Shaping a nanobody against a PadR domain

An arginine on a strand at one side of the site stands out: in the starting complex it lies against the nanobody's framework and reaches its second binding loop. It belongs to the target, a PadR N-terminal domain-containing transcription regulator from Bacillota, whose site also takes in helices and loops. Nothing here is measured in a laboratory; every structure and every effect is a computed prediction.

Target sequence: MARKRLETLTEQMFYVLLSLREERHGYGIMQAITELTGGRVSVGAGTLYALLERFEKDGLIRRTRTEDNRKYYILMPEGERTLQNEYERIKKQAADMERVLQKEEEL

Starting nanobody: QVQLVESGGGLVQAGGSLRLSCAASGFIFSTQLMYWYRQAPGKEREWVAAIAARSGGTEYADSVKGRFTISRDNAKNTVYLQMNSLKPEDTAVYYCYVVISKEYWGQGTQVTVSA

The two are predicted to dock like this:
Amino acid sequence: MARKRLETLTEQMFYVLLSLREERHGYGIMQAITELTGGRVSVGAGTLYALLERFEKDGLIRRTRTEDNRKYYILMPEGERTLQNEYERIKKQAADMERVLQKEEEL
Amino acid sequence: QVQLVESGGGLVQAGGSLRLSCAASGFIFSTQLMYWYRQAPGKEREWVAAIAARSGGTEYADSVKGRFTISRDNAKNTVYLQMNSLKPEDTAVYYCYVVISKEYWGQGTQVTVSA
């Protein structure tokens, strides 16, 4: 029986996983994404905690510790593989677009 | 080219300690999460420990938590696994692991814990 797998990541999913390449709690994740993207990408608390729950169930992240009632998470190997696969997909799309634009310049 | 070379395995009595090292090259070590896996005879490889690139955040499989400590030295491009209170169940080949567009594994180092 086929298992559900993420074929691609939404932008919010991508940045949540990317931020967890360091150990962070939920609010720290939102802050990290805002700072990294200059506010271009924001993830609300409701969406974030839904994603964290899903990612933990899928084995992409793991809860490490609780400090001052804040739950911390870190990216697991399957999460790193998922993130890196998406990065490669995005790079291929960018390269394809650039190839089309270069052909248009030749005309 | 990415290379991961483990060392420090050996034979040790139950209750003893070993420290594994993984020398890394061919990539920017300081930006990568590093992981340890192990494979016991007749079993699949299982994750053992993780360490974040900068923060020093770590996590462990439940079976080793409290006994194993992962650490890194970014100046030496090396990740370590300190294994204390070793049990016969810890007998395995231990692998260093990283993902950089694809998976990379070291050749592994044998750890054997005698009763």

Numbering runs sequentially along each chain rather than by an antibody scheme. The arginine is target Arg62, which meets binder Trp47, Glu59, Tyr60 and Asp62. Of the binding loops, CDR1 faces target Arg21 and the stretch from Ile74 to Pro77, CDR2 faces Glu22, and CDR3 lies along the helix bearing Arg81 and Gln84. All mutations are in the binder, and the contact partners named for them are the target's. Each variant is compared with the baseline, the best design so far.

The first variant changes alanine 53 to serine, glutamate 59 to glutamine and tyrosine 97 to tryptophan. Ala53 grazes Arg21 and Glu22, Glu59 lies against Thr64 and forms a salt bridge with Arg62, and Tyr97, in CDR3, hydrogen-bonds to Arg81. Predicted affinity decreases sharply. Ser53 bonds to Glu22 and Gln59 to the Arg63 backbone, while Trp97 rests on Pro77 and Arg81. These gains apparently cannot replace the lost charge pair and tyrosine hydroxyl.

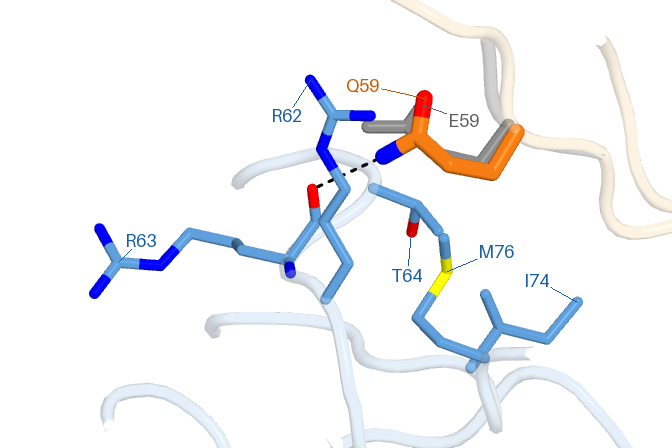
Glutamate 59 to glutamine near Arg62, Arg63 and Thr64, with the old side chain gray, the new one orange and target residues blue. These views use one predicted model apiece and draw its polar contacts as dashes; only those that persist from model to model count as bonds in the text.

Next, serine 55 to threonine is paired with serine 101 to glutamate. Ser55 hydrogen-bonds to Glu22 through backbone and side chain, and the Ser101 backbone bonds to Gln84. Predicted affinity decreases. Thr55 keeps its bonds, but Glu101 loses Gln84 and only brushes Glu88, whose like charge may disfavor it.

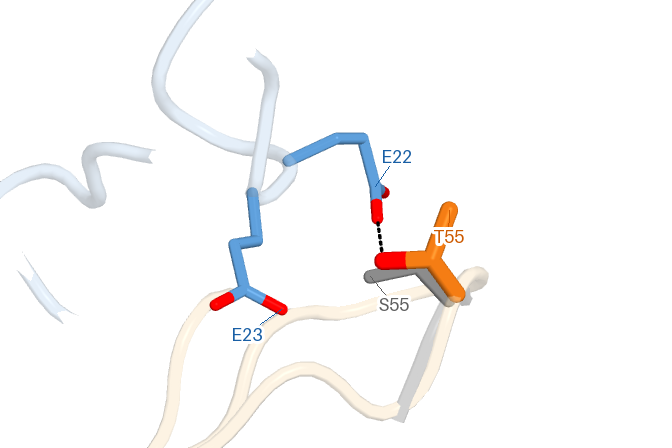
Serine 55 to threonine beside target Glu22 and Glu23.

Another variant combines threonine 58 to asparagine, at a CDR2 position skimming Thr64, with glutamate 103 to aspartate, where the glutamate lies along Arg81 in a salt bridge. The result is a decrease in predicted affinity. Asp103 retains the bridge without the packing, and binder Arg54 and Ser55 lose their hydrogen bonds to Glu22, suggesting a shift of CDR2.

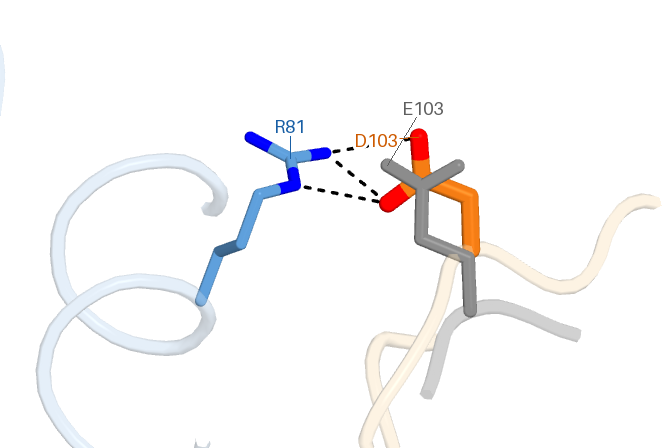
Glutamate 103 to aspartate opposite target Arg81.

Glycine 57 to glutamate and glutamate 59 to tryptophan alter a residue barely reaching Glu23 and Ile74 and a salt-bridge partner of Arg62. Predicted affinity decreases steeply, and the complex cannot be modelled with confidence. An acid near Glu23 and a bulky neutral ring at Arg62 are both plausible causes.

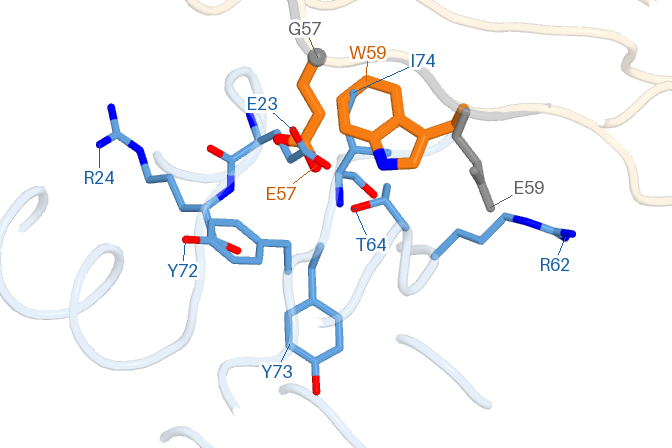
Glycine 57 to glutamate and glutamate 59 to tryptophan, laid onto the baseline pose near target Glu23, Arg62 and Ile74.

Tyrosine 35 to asparagine comes with serine 55 to leucine. Tyr35, in CDR1, covers Met76 and Pro77 and hydrogen-bonds to the Leu75 backbone; Ser55 binds Glu22. The decrease in predicted affinity is large, with no reliable pose. Asparagine probably lacks the ring's reach, and leucine has no hydroxyl for Glu22.

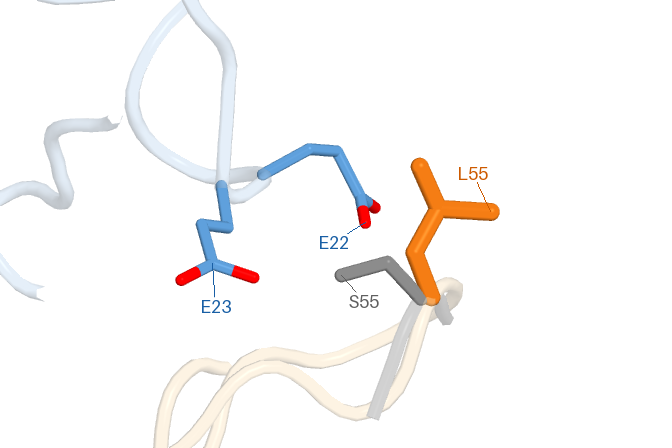
Serine 55 to leucine near target Glu22 and Glu23.

Leucine 33 to valine, with glycine 57 to proline, changes a CDR1 side chain nestled against Arg21, Ile74 and Leu75, and the glycine near Glu23. Predicted affinity decreases greatly and the binder's placement becomes uncertain. Valine may underfill the patch, or proline may forbid a backbone shape that glycine allows.

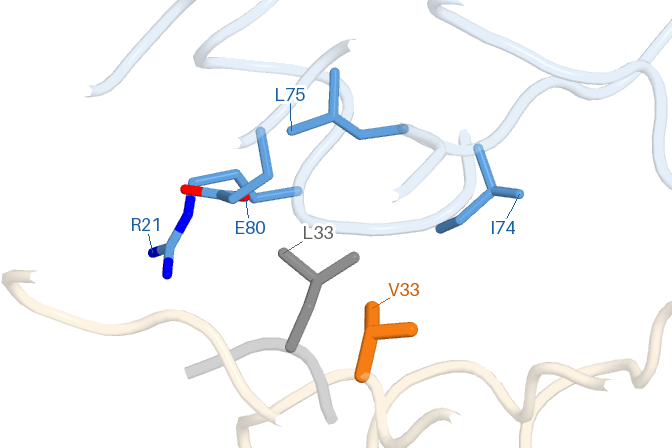
Leucine 33 to valine among target Arg21, Ile74 and Leu75.

Tyrosine 35 to glutamate and glycine 57 to aspartate put acids in place of the ring on Met76 and Pro77 and the glycine by Glu23. A large decrease in predicted affinity follows, without a dependable pose. One charge would face a nonpolar surface and the other a like charge, and either could be costly.

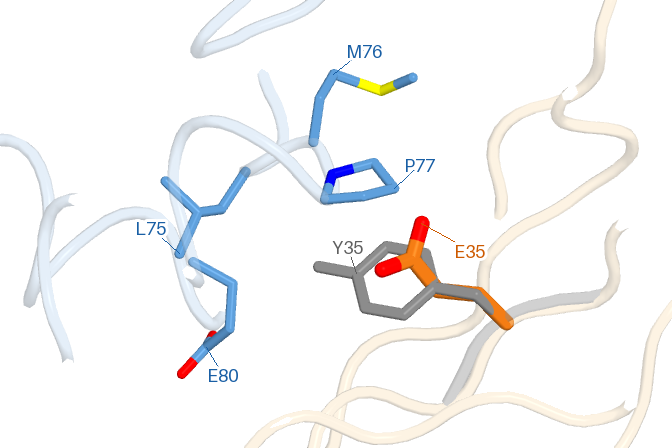
Tyrosine 35 to glutamate, laid onto the baseline pose by target Leu75, Met76, Pro77 and Glu80.

The following variant carries arginine 54 to threonine, tyrosine 97 to lysine and serine 101 to threonine. Arg54 lies against Glu22 and bonds to it through its backbone, while Tyr97 binds Arg81 and Ser101 binds Gln84. Predicted affinity decreases markedly. Thr54 adds a bond to Glu22, but Thr101 hardly reaches Gln84, Lys97 finds no stable partner, and binder Tyr35 lets go of Leu75. Repulsion between the lysine and Arg81 may contribute.

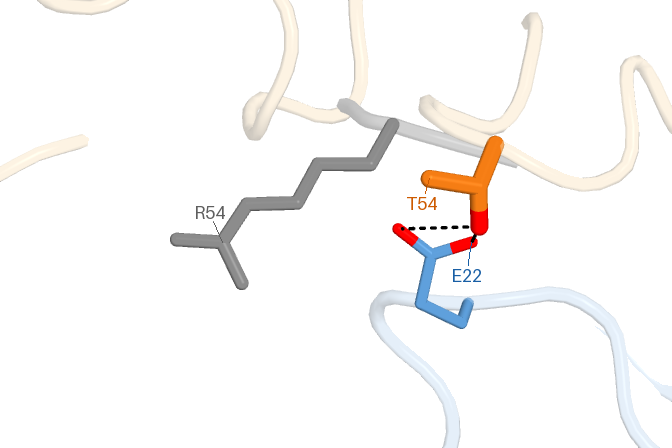
Arginine 54 to threonine beside target Glu22.

Tyrosine 35 to proline is joined by valine 99 to tyrosine and isoleucine 100 to glutamate. Tyr35 spans Leu75 to Pro77; in CDR3, Val99 sits against Glu80, Arg81 and Gln84, and Ile100 has no regular partner. Predicted affinity decreases heavily, and no trustworthy pose emerges. Proline could disturb the binder's strand, and tyrosine may crowd the target helix.

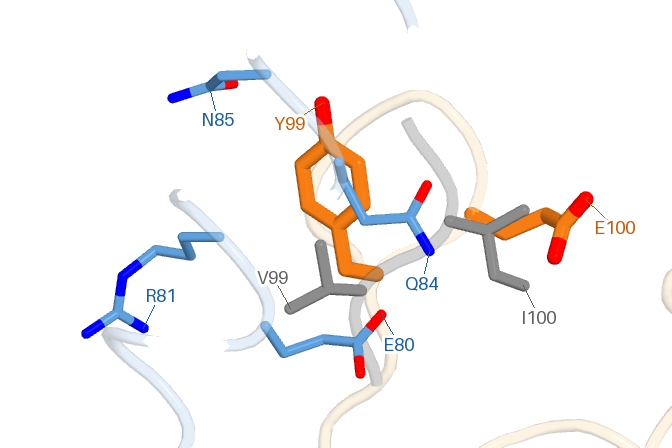
Valine 99 to tyrosine and isoleucine 100 to glutamate, laid onto the baseline pose near target Glu80, Arg81 and Gln84.

Tyrosine 35 to aspartate and glutamate 59 to proline replace the contacts with Leu75 to Pro77 and with Arg62 together. There is a large decrease in predicted affinity, and the pose is unresolved. Neither new side chain seems able to reproduce the aromatic packing or the salt bridge.

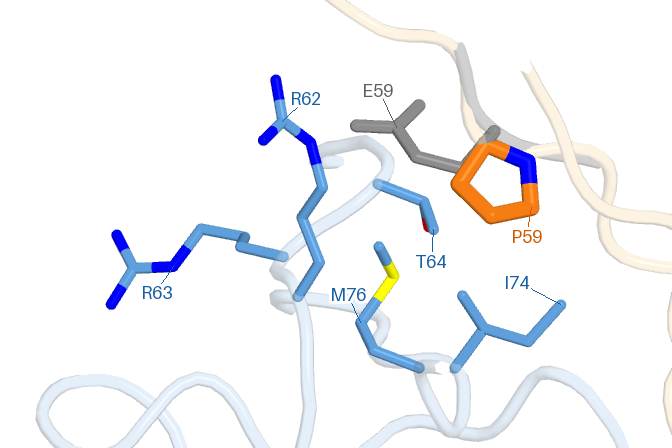
Glutamate 59 to proline, laid onto the baseline pose near target Arg62 and Thr64.

Serine 55 to arginine, at the Glu22 contact, accompanies glutamate 103 to aspartate, at the Arg81 bridge. Predicted affinity decreases strongly. Asp103 still pairs with Arg81, but Arg55 settles on no partner and binder Arg54 loses its backbone bond to Glu22. Opposite charge evidently does not guarantee a contact, perhaps because arginine is too long here.

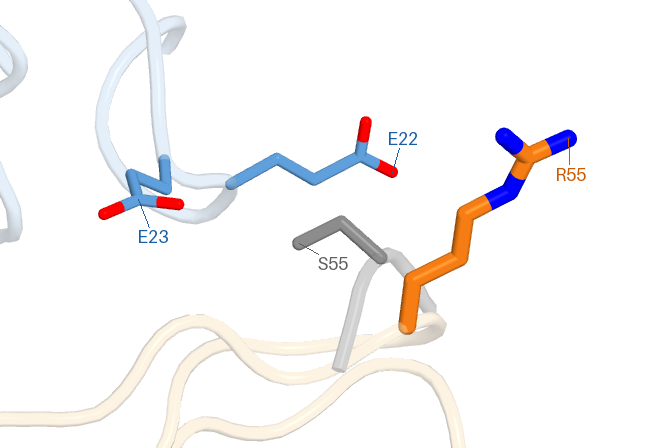
Serine 55 to arginine near target Glu22 and Glu23.

Leucine 33 to methionine is tried with alanine 52 to threonine. Leu33 contacts Arg21, Ile74 and Leu75, and Ala52, in CDR2, rests on Glu22. Predicted affinity increases, and both mutations enter the baseline. Met33 keeps the same partners, while Thr52 hydrogen-bonds to Glu22 and reaches Ile74, although binder Ser55 loses its backbone bond. Threonine's hydroxyl and methyl seem suited to this mixed surface, but flexible methionine may share the credit.

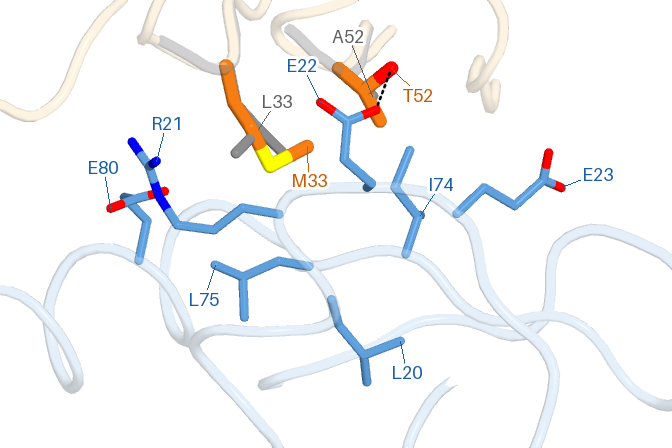
Leucine 33 to methionine and alanine 52 to threonine by target Arg21, Glu22, Ile74 and Leu75.

Threonine 31 to serine and serine 101 to histidine come next. The backbone of Thr31, in CDR1, bonds to Arg21, and Ser101 now touches and hydrogen-bonds to Glu88. Predicted affinity is essentially unchanged, so the baseline stands. Ser31 only grazes Arg21, while His101 keeps the Glu88 bond and adds packing on Tyr87; loss and gain may cancel.

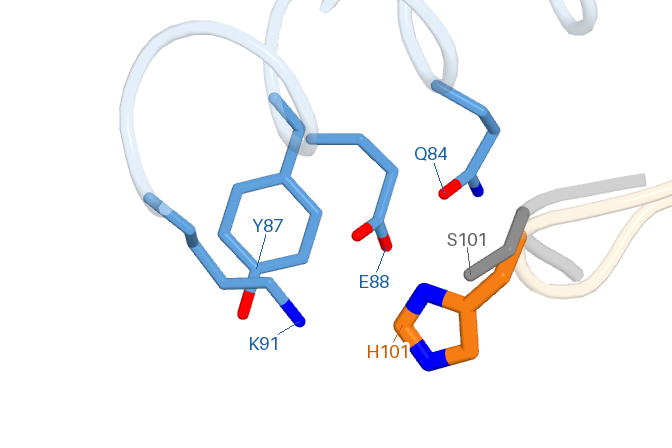
Serine 101 to histidine near target Tyr87 and Glu88.

A further variant has glutamine 32 to asparagine, arginine 54 to serine and glycine 56 to serine. Gln32 bonds to Arg21, Arg54 holds Glu22 by its backbone but sits near the like-charged Arg24, and Gly56 skims Glu23. Predicted affinity holds about level, and none is retained. Asn32 preserves its bond and both serines bond to Glu22, so the contacts do not explain the lack of gain.

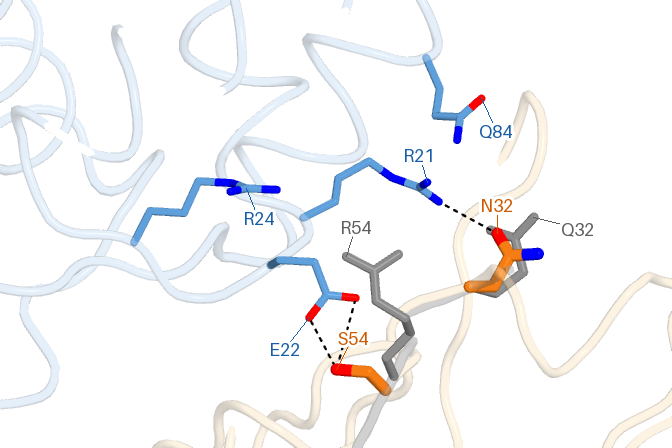
Arginine 54 to serine and glutamine 32 to asparagine near target Arg21, Glu22 and Arg24.

Threonine 31 to arginine and tyrosine 97 to methionine change the backbone partner of Arg21 and the ring that now rests on Pro77 while bonding to Arg81. Predicted affinity decreases substantially. Arg31 keeps the backbone bond and Met97 still touches Pro77, but the Arg81 bond disappears, as do binder Tyr35's bond to Leu75 and Ser101's contact with Glu88. The tyrosine may help seat its neighbors.

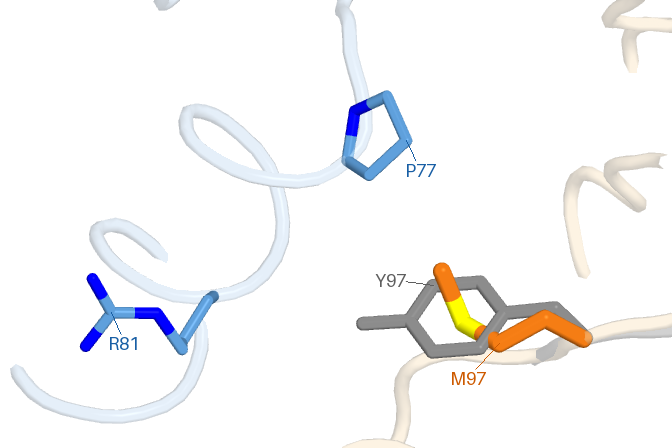
Tyrosine 97 to methionine beside target Pro77 and Arg81.

Threonine 52 to isoleucine, arginine 54 to methionine and tyrosine 97 to leucine replace two partners of Glu22 and one of Arg81. Predicted affinity shows a large decrease, with no credible pose. All the new side chains are nonpolar, and the missing hydroxyls at 52 and 97 are a likely cause.

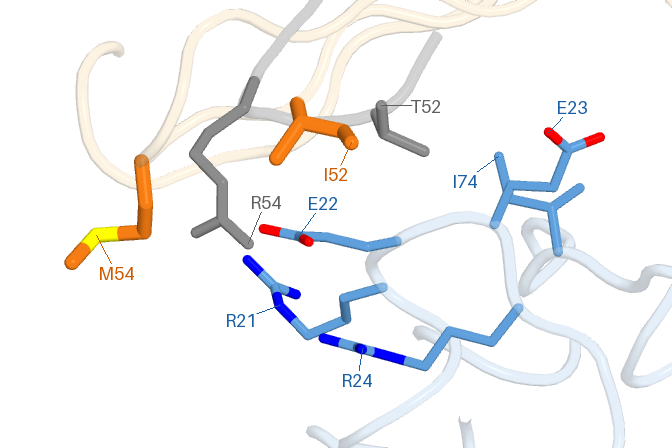
Threonine 52 to isoleucine and arginine 54 to methionine near target Glu22 and Ile74.

Methionine 33 to histidine, at the Arg21, Ile74 and Leu75 patch, is combined with arginine 54 to asparagine, beside Glu22. Predicted affinity decreases sharply and the pose is again uncertain. A rigid polar ring may fit poorly where aliphatic chains sit, though the asparagine cannot be excluded.

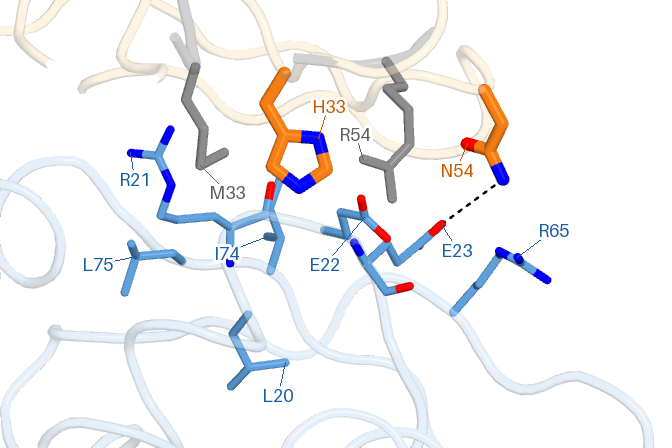
Methionine 33 to histidine and arginine 54 to asparagine near target Arg21, Glu22, Ile74 and Leu75.

Threonine 58 to isoleucine and serine 101 to asparagine affect a faint contact with Thr64 and Ile74 and the bond to Glu88. Here predicted affinity decreases. Ile58 remains peripheral, and Asn101 merely brushes Gln84 and Glu88. Having no hydrogen bond to that helix may be the cost.

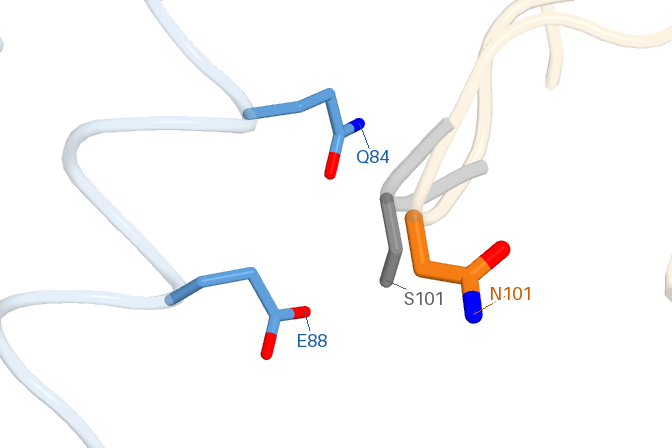
Serine 101 to asparagine near target Gln84 and Glu88.

Alanine 53 to proline, arginine 54 to serine and serine 101 to glycine are made together. Ala53 grazes Arg21 and Glu22, Arg54 lies between Glu22 and Arg24, and Ser101 binds Glu88. Predicted affinity increases, and all three are carried forward. Ser54 adds a side-chain bond to Glu22 and removes the charge near Arg24, Gly101 bonds to Gln84 through its backbone, and Pro53 still scarcely touches the target. Since Ser54 appeared earlier without a net gain, loop stiffening by proline or the freedom of glycine may matter.

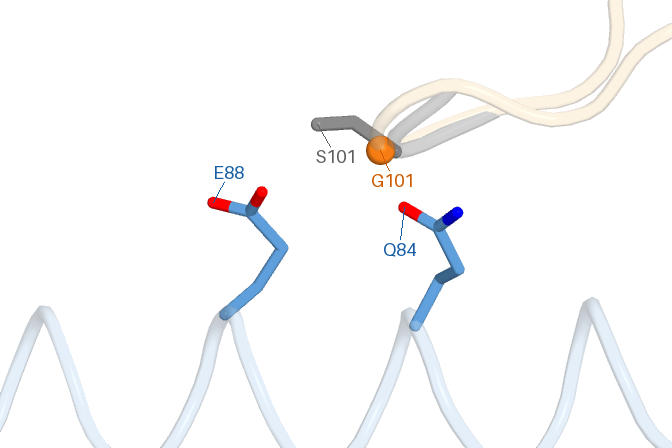
Serine 101 to glycine near target Gln84 and Glu88.

This design is the best overall. With Met33, Thr52, Pro53, Ser54 and Gly101, it has a confidently modelled interface and a far higher predicted affinity than the start.

Final nanobody: QVQLVESGGGLVQAGGSLRLSCAASGFIFSTQMMYWYRQAPGKEREWVAAITPSSGGTEYADSVKGRFTISRDNAKNTVYLQMNSLKPEDTAVYYCYVVIGKEYWGQGTQVTVSA

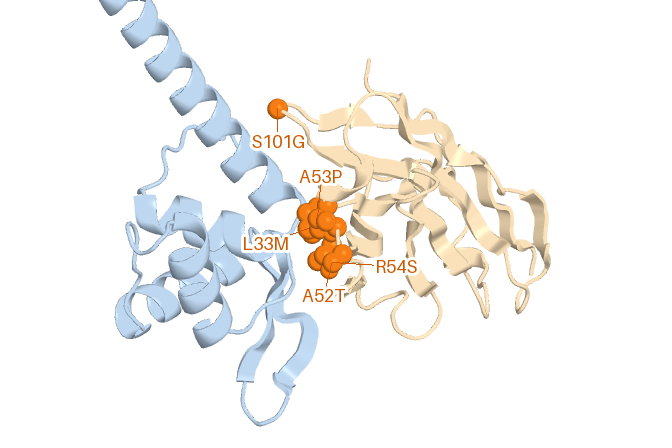
The final complex, with the target pale blue, the binder pale orange and side chains that differ from the start as orange spheres.

Because mutations always come in groups, the preferences remain inferences. The predictions favor a long aliphatic side chain at binder position 33 against target Arg21, Ile74 and Leu75, tyrosine at 35 over Met76 and Pro77, and tyrosine at 97 for Arg81. They favor glutamates at 59 and 103 for target Arg62 and Arg81, and small hydroxyl-bearing residues at 52 and 54 around Glu22, with proline accepted between them. Position 101 does best with a hydrogen bond to target Gln84 or Glu88. They disfavor replacing either tyrosine or Glu59, shortening Glu103, putting bulky side chains at 55, or exchanging Gly57 for an acid or proline.